Designing a nanobody against Gar1

The target is the H/ACA RNA-protein complex protein Gar1 from Thermoprotei, possibly a single domain of it: MRPIGKVRLFTRNKNLLVEAGEVPEIGEKVYDEKMAVVGYVYDVIGPVSAPFVLVKVDESRWKPEAFIGKILYWKGSPRRNGKKKRGVKTHVGR

The starting nanobody, numbered sequentially rather than by an antibody scheme: DVQLQESGGGLVQAGGSLRLSCAASGSTSSFLAMGWWRQAPGKEREFVARIKNGVKIELADSVKGRFTISIDSAENTLALQMNRLKPEDTAVYYCFAIADDLYWGQGTQVTVSS

This is the structural model for those sequences.
Amino acid sequence: MRPIGKVRLFTRNKNLLVEAGEVPEIGEKVYDEKMAVVGYVYDVIGPVSAPFVLVKVDESRWKPEAFIGKILYWKGSPRRNGKKKRGVKTHVGR
Amino acid sequence: DVQLQESGGGLVQAGGSLRLSCAASGSTSSFLAMGWWRQAPGKEREFVARIKNGVKIELADSVKGRFTISIDSAENTLALQMNRLKPEDTAVYYCFAIADDLYWGQGTQVTVSS
Repeated sequence: MRPIGKVRLFTRNKNLLVEAGEVPEIGEKVYDEKMAVVGYVYDVIGPVSAPFVLVKVDESRWKPEAFIGKILYWKGSPRRNGKKKRGVKTHVGR
Repeated sequence: DVQLQESGGGLVQAGGSLRLSCAASGSTSSFLAMGWWRQAPGKEREFVARIKNGVKIELADSVKGRFTISIDSAENTLALQMNRLKPEDTAVYYCFAIADDLYWGQGTQVTVSS
């Protein structure tokens, strides 16, 4: 498990905003410290060196506000899915 | 809650300068971050600049040395000073803010003629 970063807030569009140290791929599963699935990477904003990551939470299982201040995790890419492979594509037409 | 109003866009010759402003309705001293994105026709949205906690500045590599970002907390405005403009800087520029939520402005057009 690799840390994404600390959750700073829960947005009105129902995303956790994470101050991240690295850029996960859009659509990747996101985990808590107990390796439970929390949700998935919805979007990434900012430069690769200092990104904010938006995480969509499975609200049927979780109260998203409970994650504020906590660290979220991802499994990391296989060696083939490095950040220079395939390029991250945010929502086209935004 | 927070409303963002961009101004200062327009037409400018290559090599020229332009200053964008973004007025915020809330206190900018309480914002986690403010910044600028841009989108050119047929291209994906591109990060331009961000100021975090009022002091920590990040710039896209493509604008380093040419663009400066600042906040005037007394006027609750974010500014983007754009110098040595190139045709490649032509885009709609969007202000964004991170406070109790993620907020976007409506955008202002910048056109750089050769």

Every structure and outcome here is a computer prediction, and none comes from a binding experiment.

1. What happens if the nanobody takes four edits together: arginine 50 to isoleucine, lysine 52 to arginine, leucine 102 to threonine and tyrosine 103 to tryptophan? Predicted affinity falls, and the starting sequence remains the working design. Originally, Arg50 hydrogen-bonds to the backbone of target Ala50, Lys52 forms a salt bridge with target Glu19, and Leu102 rests against target Ile45. The variant cannot be placed reliably, but isoleucine's side chain cannot make that hydrogen bond, which may contribute.

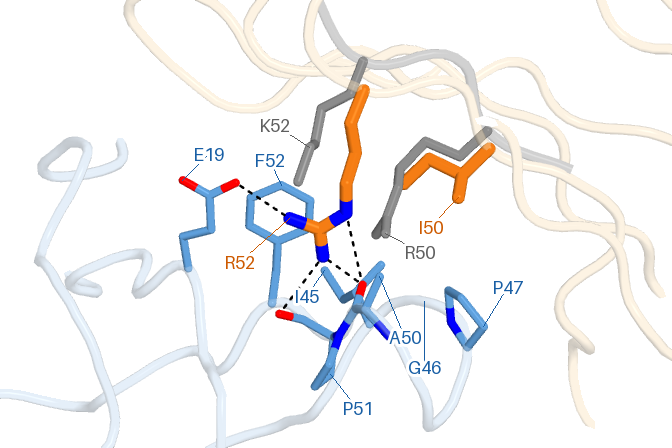
Arginine 50 to isoleucine and lysine 52 to arginine, with old side chains gray, new ones orange, and target residues including Glu19, Ala50 and Phe52 blue. Throughout, dashed lines are the polar contacts of just the one model drawn; the discussion ignores those that don't recur across predictions.

2. How does CDR1 respond to leucine 32 to tyrosine with methionine 34 to tryptophan? Computed binding goes down, so neither edit is kept. Leu32 lies against target Arg8 and Phe52, while Met34 has no consistent contact with the target. Both replacements add bulk, but with no dependable model of the new complex, the cause is unclear.

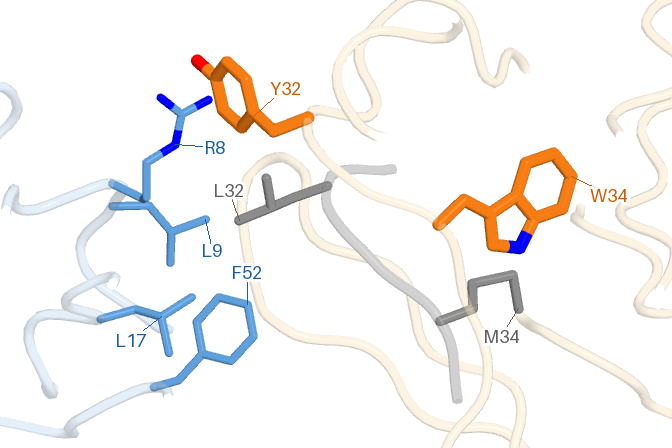
Leucine 32 to tyrosine and methionine 34 to tryptophan, with target Arg8, Leu9, Leu17 and Phe52.

3. What if leucine 32 to tyrosine is paired with lysine 52 to arginine? Predicted binding is reduced, and the working design stands. Both original residues touch target Phe52, and Lys52 also pairs with target Glu19. The new contacts are uncertain. Arginine preserves the charge, yet it appears in two losing variants, so its broader tip may fit poorly here.

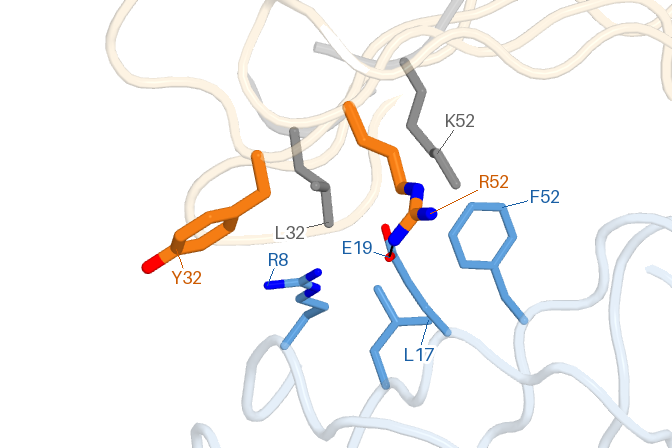
Leucine 32 to tyrosine and lysine 52 to arginine, with target Arg8, Glu19 and Phe52.

4. And leucine 32 to tyrosine alongside glutamate 58 to tyrosine? Predicted binding is essentially unchanged, and the variant is not adopted. Tyr32 keeps the contacts with target Arg8 and Phe52 and adds a hydrogen bond to target Glu19, so tyrosine can be accommodated. However, Tyr58 touches target Ala50 without reaching Pro47, binder Ala33 leaves target Phe52, and binder Ile98 leaves target Leu17. The gains and losses may cancel.

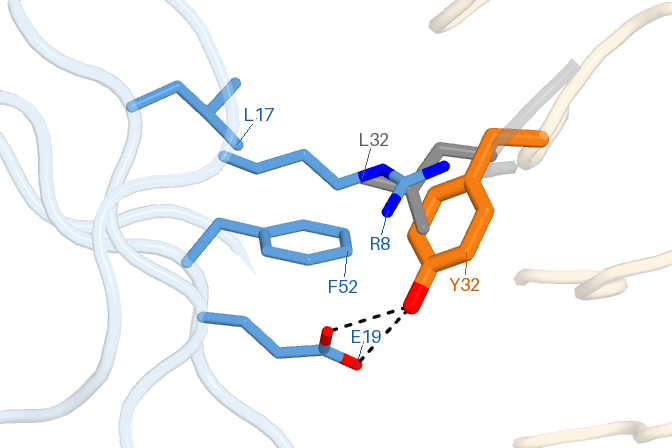
Leucine 32 to tyrosine, with target Arg8, Leu17, Glu19 and Phe52.

5. What comes of leucine 32 to isoleucine, methionine 34 to tryptophan, lysine 52 to threonine and glutamate 58 to aspartate? Predicted affinity rises, and all four enter the working design. The nanobody shifts, and Ile32 reaches target Leu9 as well as Arg8 and Phe52. Binder Trp37 and Trp104 meet target Val92, while binder Leu102 leaves target Ile45. Thr52 gives up the salt bridge to target Glu19, Asp58 retains only target Ala50, and Trp34 makes no lasting contact. New nonpolar packing may outweigh the losses, though no single edit can take the credit.

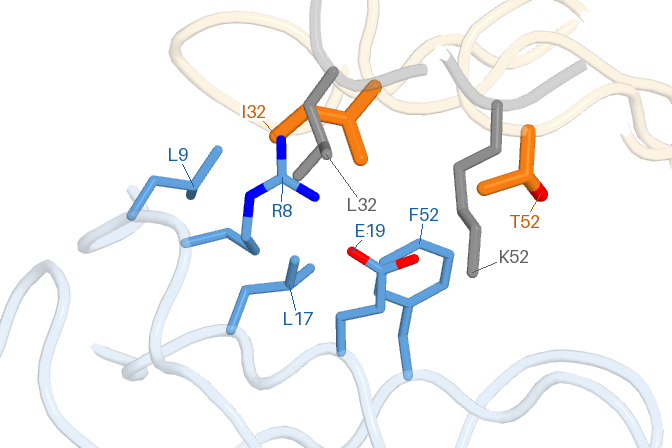
Leucine 32 to isoleucine and lysine 52 to threonine, with target Arg8, Leu9, Glu19 and Phe52.

6. What is the effect of alanine 33 to tyrosine with asparagine 53 to lysine? Computed binding goes down sharply, and both are discarded. Ala33 sits against target Phe52, and Asn53 grazes target Arg8 and Glu19. No reliable arrangement emerges for the variant. A tyrosine ring may crowd a spot suited to a methyl group, and lysine may be repelled by target Arg8.

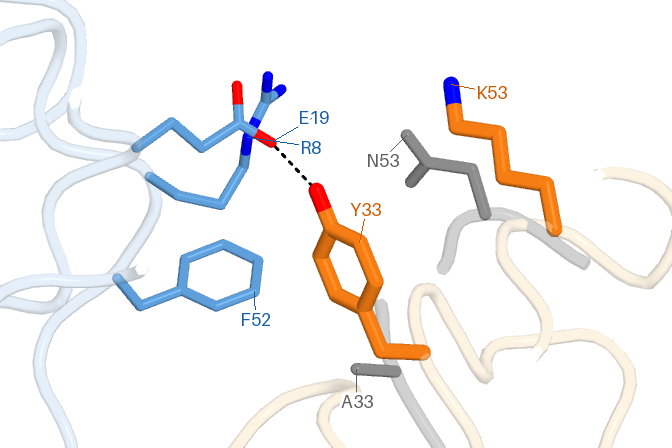
Alanine 33 to tyrosine and asparagine 53 to lysine, with target Arg8, Glu19 and Phe52.

7. How does CDR3 take alanine 99 to tyrosine, aspartate 100 to glutamate, aspartate 101 to alanine and tyrosine 103 to asparagine? Predicted affinity falls steeply, leaving the working design as it is. Of the original residues, only Asp101 is closely engaged: it touches target Thr11 and holds target Arg12 through a salt bridge and a hydrogen bond to its backbone. Losing that carboxylate is a plausible cause, although the variant's contacts are unresolved and the other edits may matter.

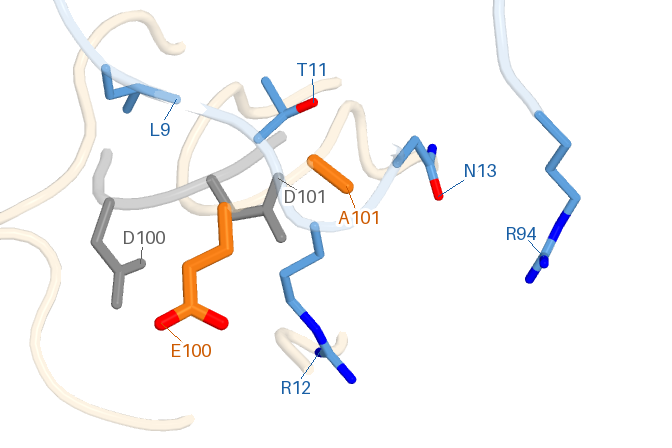
Aspartate 101 to alanine and aspartate 100 to glutamate, with target Thr11, Arg12 and Asn13.

8. What about aspartate 58 to threonine with tyrosine 103 to arginine? Predicted binding is greatly reduced, and the pair is dropped. Asp58 contacts target Ala50, and Tyr103 just brushes target Arg12. The model cannot settle on a placement for the variant. The edits make the nanobody more positive, and an arginine near target Arg12 could be especially unwelcome.

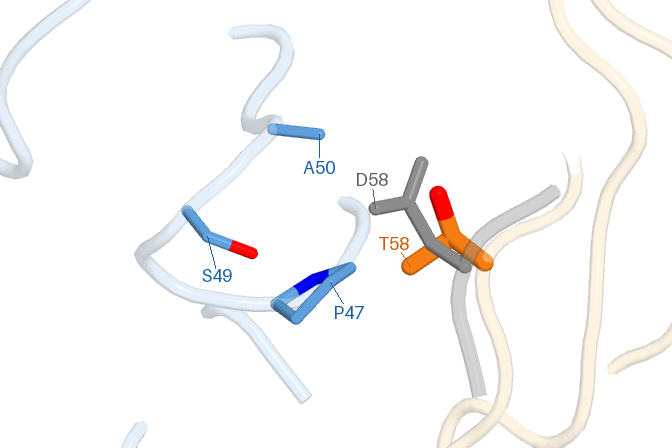
Aspartate 58 to threonine, with target Pro47, Ser49 and Ala50.

9. Where do leucine 102 to methionine and tyrosine 103 to tryptophan lead? Computed binding goes up, making this the working design. Where Leu102 touches target Leu17, the flexible Met102 also reaches target Thr11 and Ile45 and makes a backbone hydrogen bond with target Arg12. Trp103 lies against that same arginine, whose flat charged group suits a broad aromatic ring. Either edit could be responsible. Elsewhere, binder Arg45 meets target Arg94 despite their like charges, while binder Arg50 and Trp104 lose their packing against target Ala50 and Val92, respectively.

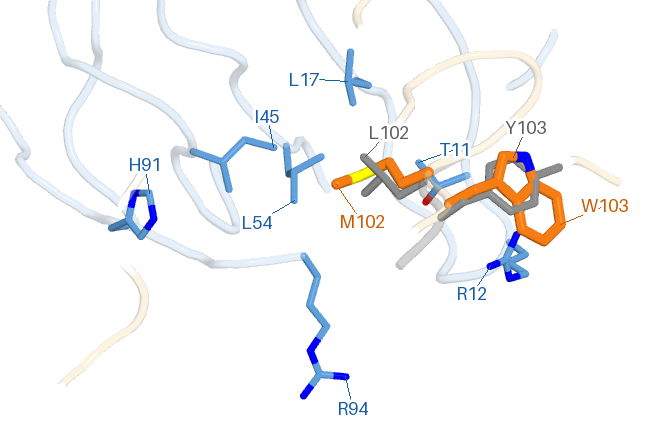
Leucine 102 to methionine and tyrosine 103 to tryptophan, with target Thr11, Arg12, Leu17 and Ile45.

10. What follows from aspartate 58 to arginine and isoleucine 98 to tryptophan? There is a large fall in predicted affinity, and neither is retained. Ile98 nestles against target Leu17 and Phe52, where tryptophan may be too big. The other edit reverses a charge beside target Ala50. Without a trustworthy structure, both explanations remain tentative.

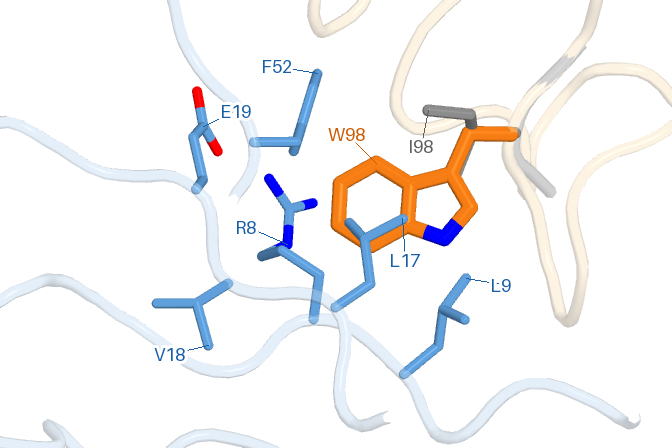
Isoleucine 98 to tryptophan, overlaid on the earlier design's pose, with target Leu9, Leu17 and Phe52.

11. How do asparagine 53 to aspartate and methionine 102 back to leucine fare? Predicted binding is improved, and both join the working design. Asn53 hydrogen-bonds to target Arg8 and Glu19, whereas Asp53 forms a salt bridge with that arginine, perhaps worth the cost of sitting near the glutamate. Leu102 keeps target Ile45 and gains Leu54, giving up methionine's other contacts. Binder Asp1 and Asp100 gain salt bridges to target Arg12, with Asp100 adding a backbone hydrogen bond. Binder Ala33 loosens from target Phe52, and binder Arg45 parts from target Arg94. Better charge pairing may explain the gain.

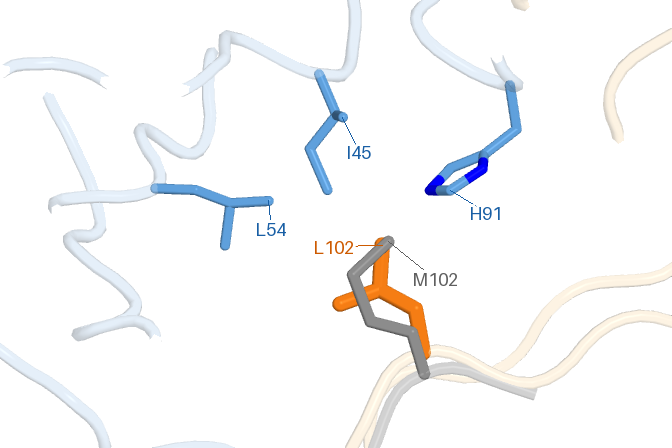
Methionine 102 to leucine, with the old binder overlaid on the new pose and target Ile45, Leu54 and His91.

12. What results from isoleucine 32 to leucine, threonine 52 to aspartate, aspartate 58 to glycine and aspartate 101 to threonine? Computed binding goes far down, so the variant is set aside. In the working design, Ile32 touches target Arg8, Leu9 and Phe52, Asp58 touches target Ala50, and Asp101 lies against target Arg12 while hydrogen-bonding to the backbone of target Asn13. The new geometry is uncertain, but these contacts could suffer, and Asp52 might repel target Glu19.

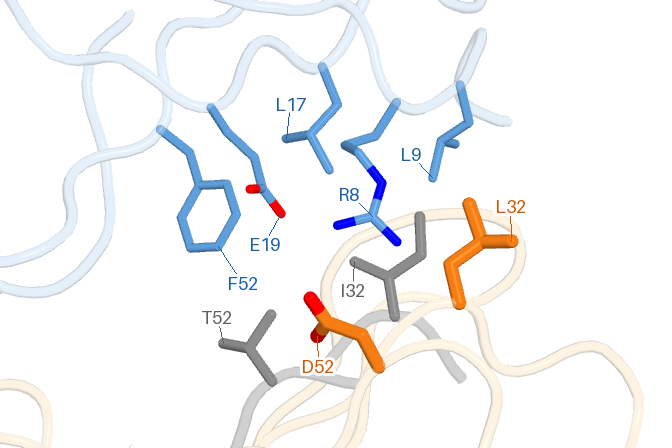
Isoleucine 32 to leucine and threonine 52 to aspartate, with target Arg8, Leu9, Glu19 and Phe52.

13. What if alanine 33 to isoleucine accompanies aspartate 53 to glycine? Predicted affinity falls a long way, and the working design holds. Glycine cannot supply the salt bridge from Asp53 to target Arg8, and it may loosen the loop. Ala33 now only skims target Phe52, but that need not mean there is room for isoleucine. No clear binding arrangement is available to separate these effects.

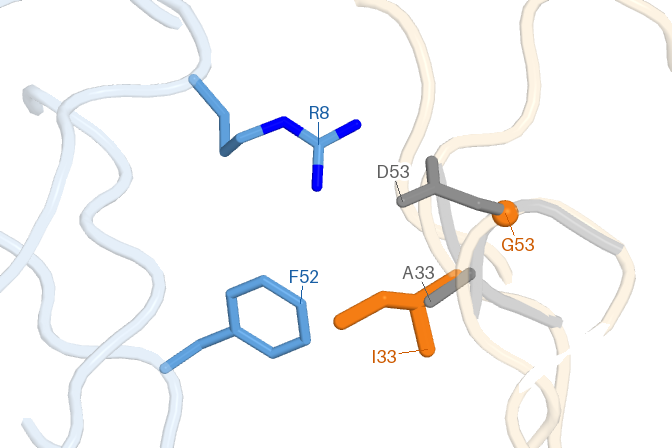
Alanine 33 to isoleucine and aspartate 53 to glycine, overlaid on the earlier design's pose, with target Arg8 and Phe52.

14. How does the nanobody respond to isoleucine 32 to leucine, arginine 50 to glycine, aspartate 101 to serine and leucine 102 to valine? Predicted binding is much reduced, and none is carried forward. Arg50 bonds to the backbone of target Ala50 and leans on target Phe52, and glycine removes its side chain entirely. Serine removes a charge near target Arg12, and valine shortens the reach toward target Ile45 and Leu54. Several losses may add up, though the variant's placement is unreliable.

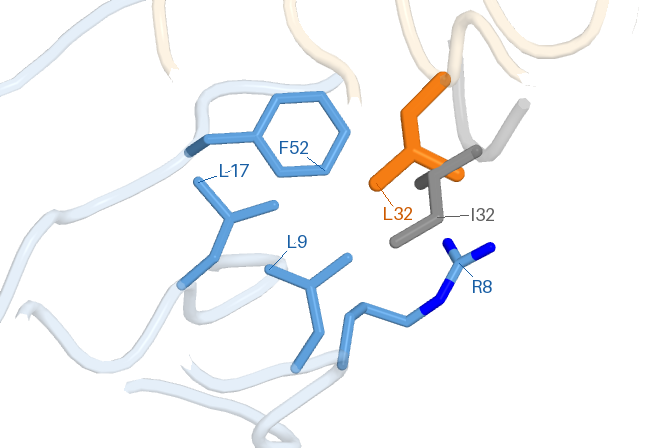
Isoleucine 32 to leucine, with target Arg8, Leu9, Leu17 and Phe52.

15. What do lysine 56 to methionine and leucine 102 to lysine do? They send computed binding sharply down and are not kept. Lys56 scarcely reaches target Ala50, whereas Leu102 sits against the nonpolar target Ile45 and Leu54. Putting a charge on that greasy patch seems the likelier problem, but the modelled complex is too uncertain to confirm it.

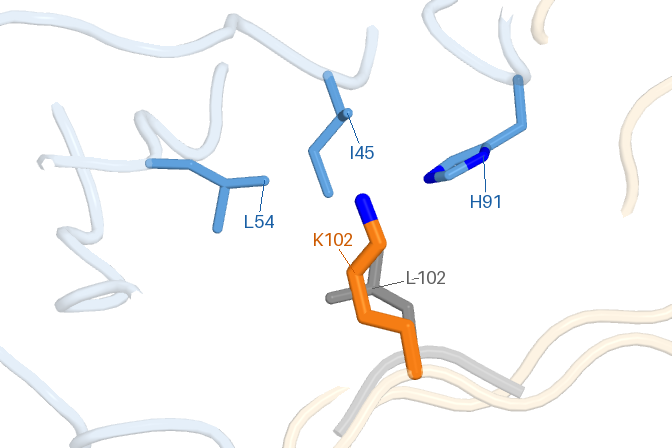
Leucine 102 to lysine, overlaid on the earlier design's pose, with target Ile45, Leu54 and His91.

16. What happens with aspartate 58 to methionine and leucine 102 to valine? Predicted affinity falls, and the working design stays. Met58 keeps the contact with target Ala50, and binder Arg50 regains packing there. The shorter Val102 still touches target Ile45 but misses Leu54. That lost reach, or the lost charge at binder position 58, may account for the decline.

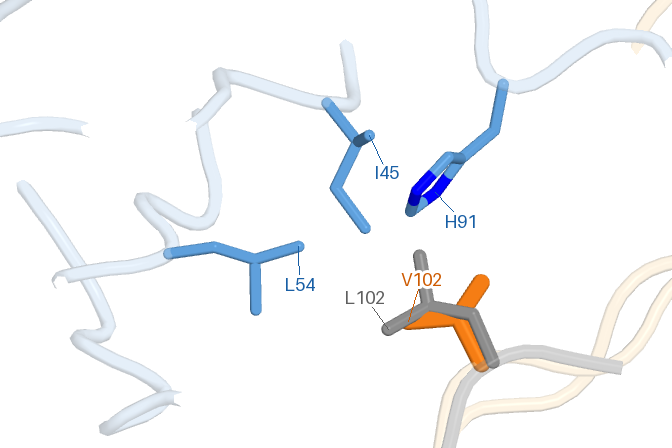
Leucine 102 to valine, with target Ile45, Leu54 and His91.

The best design overall is variant 11: DVQLQESGGGLVQAGGSLRLSCAASGSTSSFIAWGWWRQAPGKEREFVARITDGVKIDLADSVKGRFTISIDSAENTLALQMNRLKPEDTAVYYCFAIADDLWWGQGTQVTVSS

It carries leucine 32 to isoleucine, methionine 34 to tryptophan, lysine 52 to threonine, asparagine 53 to aspartate, glutamate 58 to aspartate and tyrosine 103 to tryptophan. Its predicted binding is greatly improved over the start, and its interface is modelled with moderate confidence.

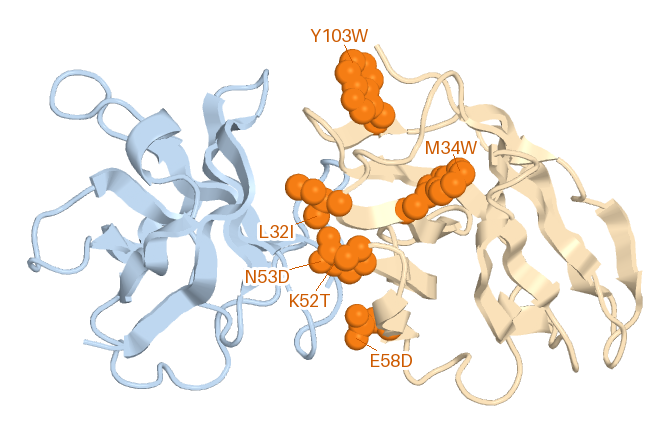
The whole final complex, with the target pale blue, the binder pale orange and side chains that differ from the start as orange spheres.

The predictions favor a binder that covers Gar1's strands with medium-sized nonpolar side chains: Ile32 against target Arg8, Leu9 and Phe52, Ile98 against target Leu17 and Phe52, and Leu102 against target Ile45 and Leu54. Methionine also fits at binder position 102.

Around this core, they favor acidic residues facing the target's arginines. Binder Asp53 pairs with target Arg8, while binder Asp1, Asp100 and Asp101 gather around target Arg12, joined by the aromatic Trp103. At another target loop, binder Arg50 hydrogen-bonds to the backbone of target Ala50, binder Asp58 touches the same residue, and binder Phe47 covers target Pro47.

Because every variant combines edits, the cautions are inferences. The predictions lean against bulky residues at binder positions 33 and 98, a short or charged side chain at 102, and positive charge at 53, 58 or 103. They also lean against removing the binder's Arg50 or its aspartates at 53, 58 and 101.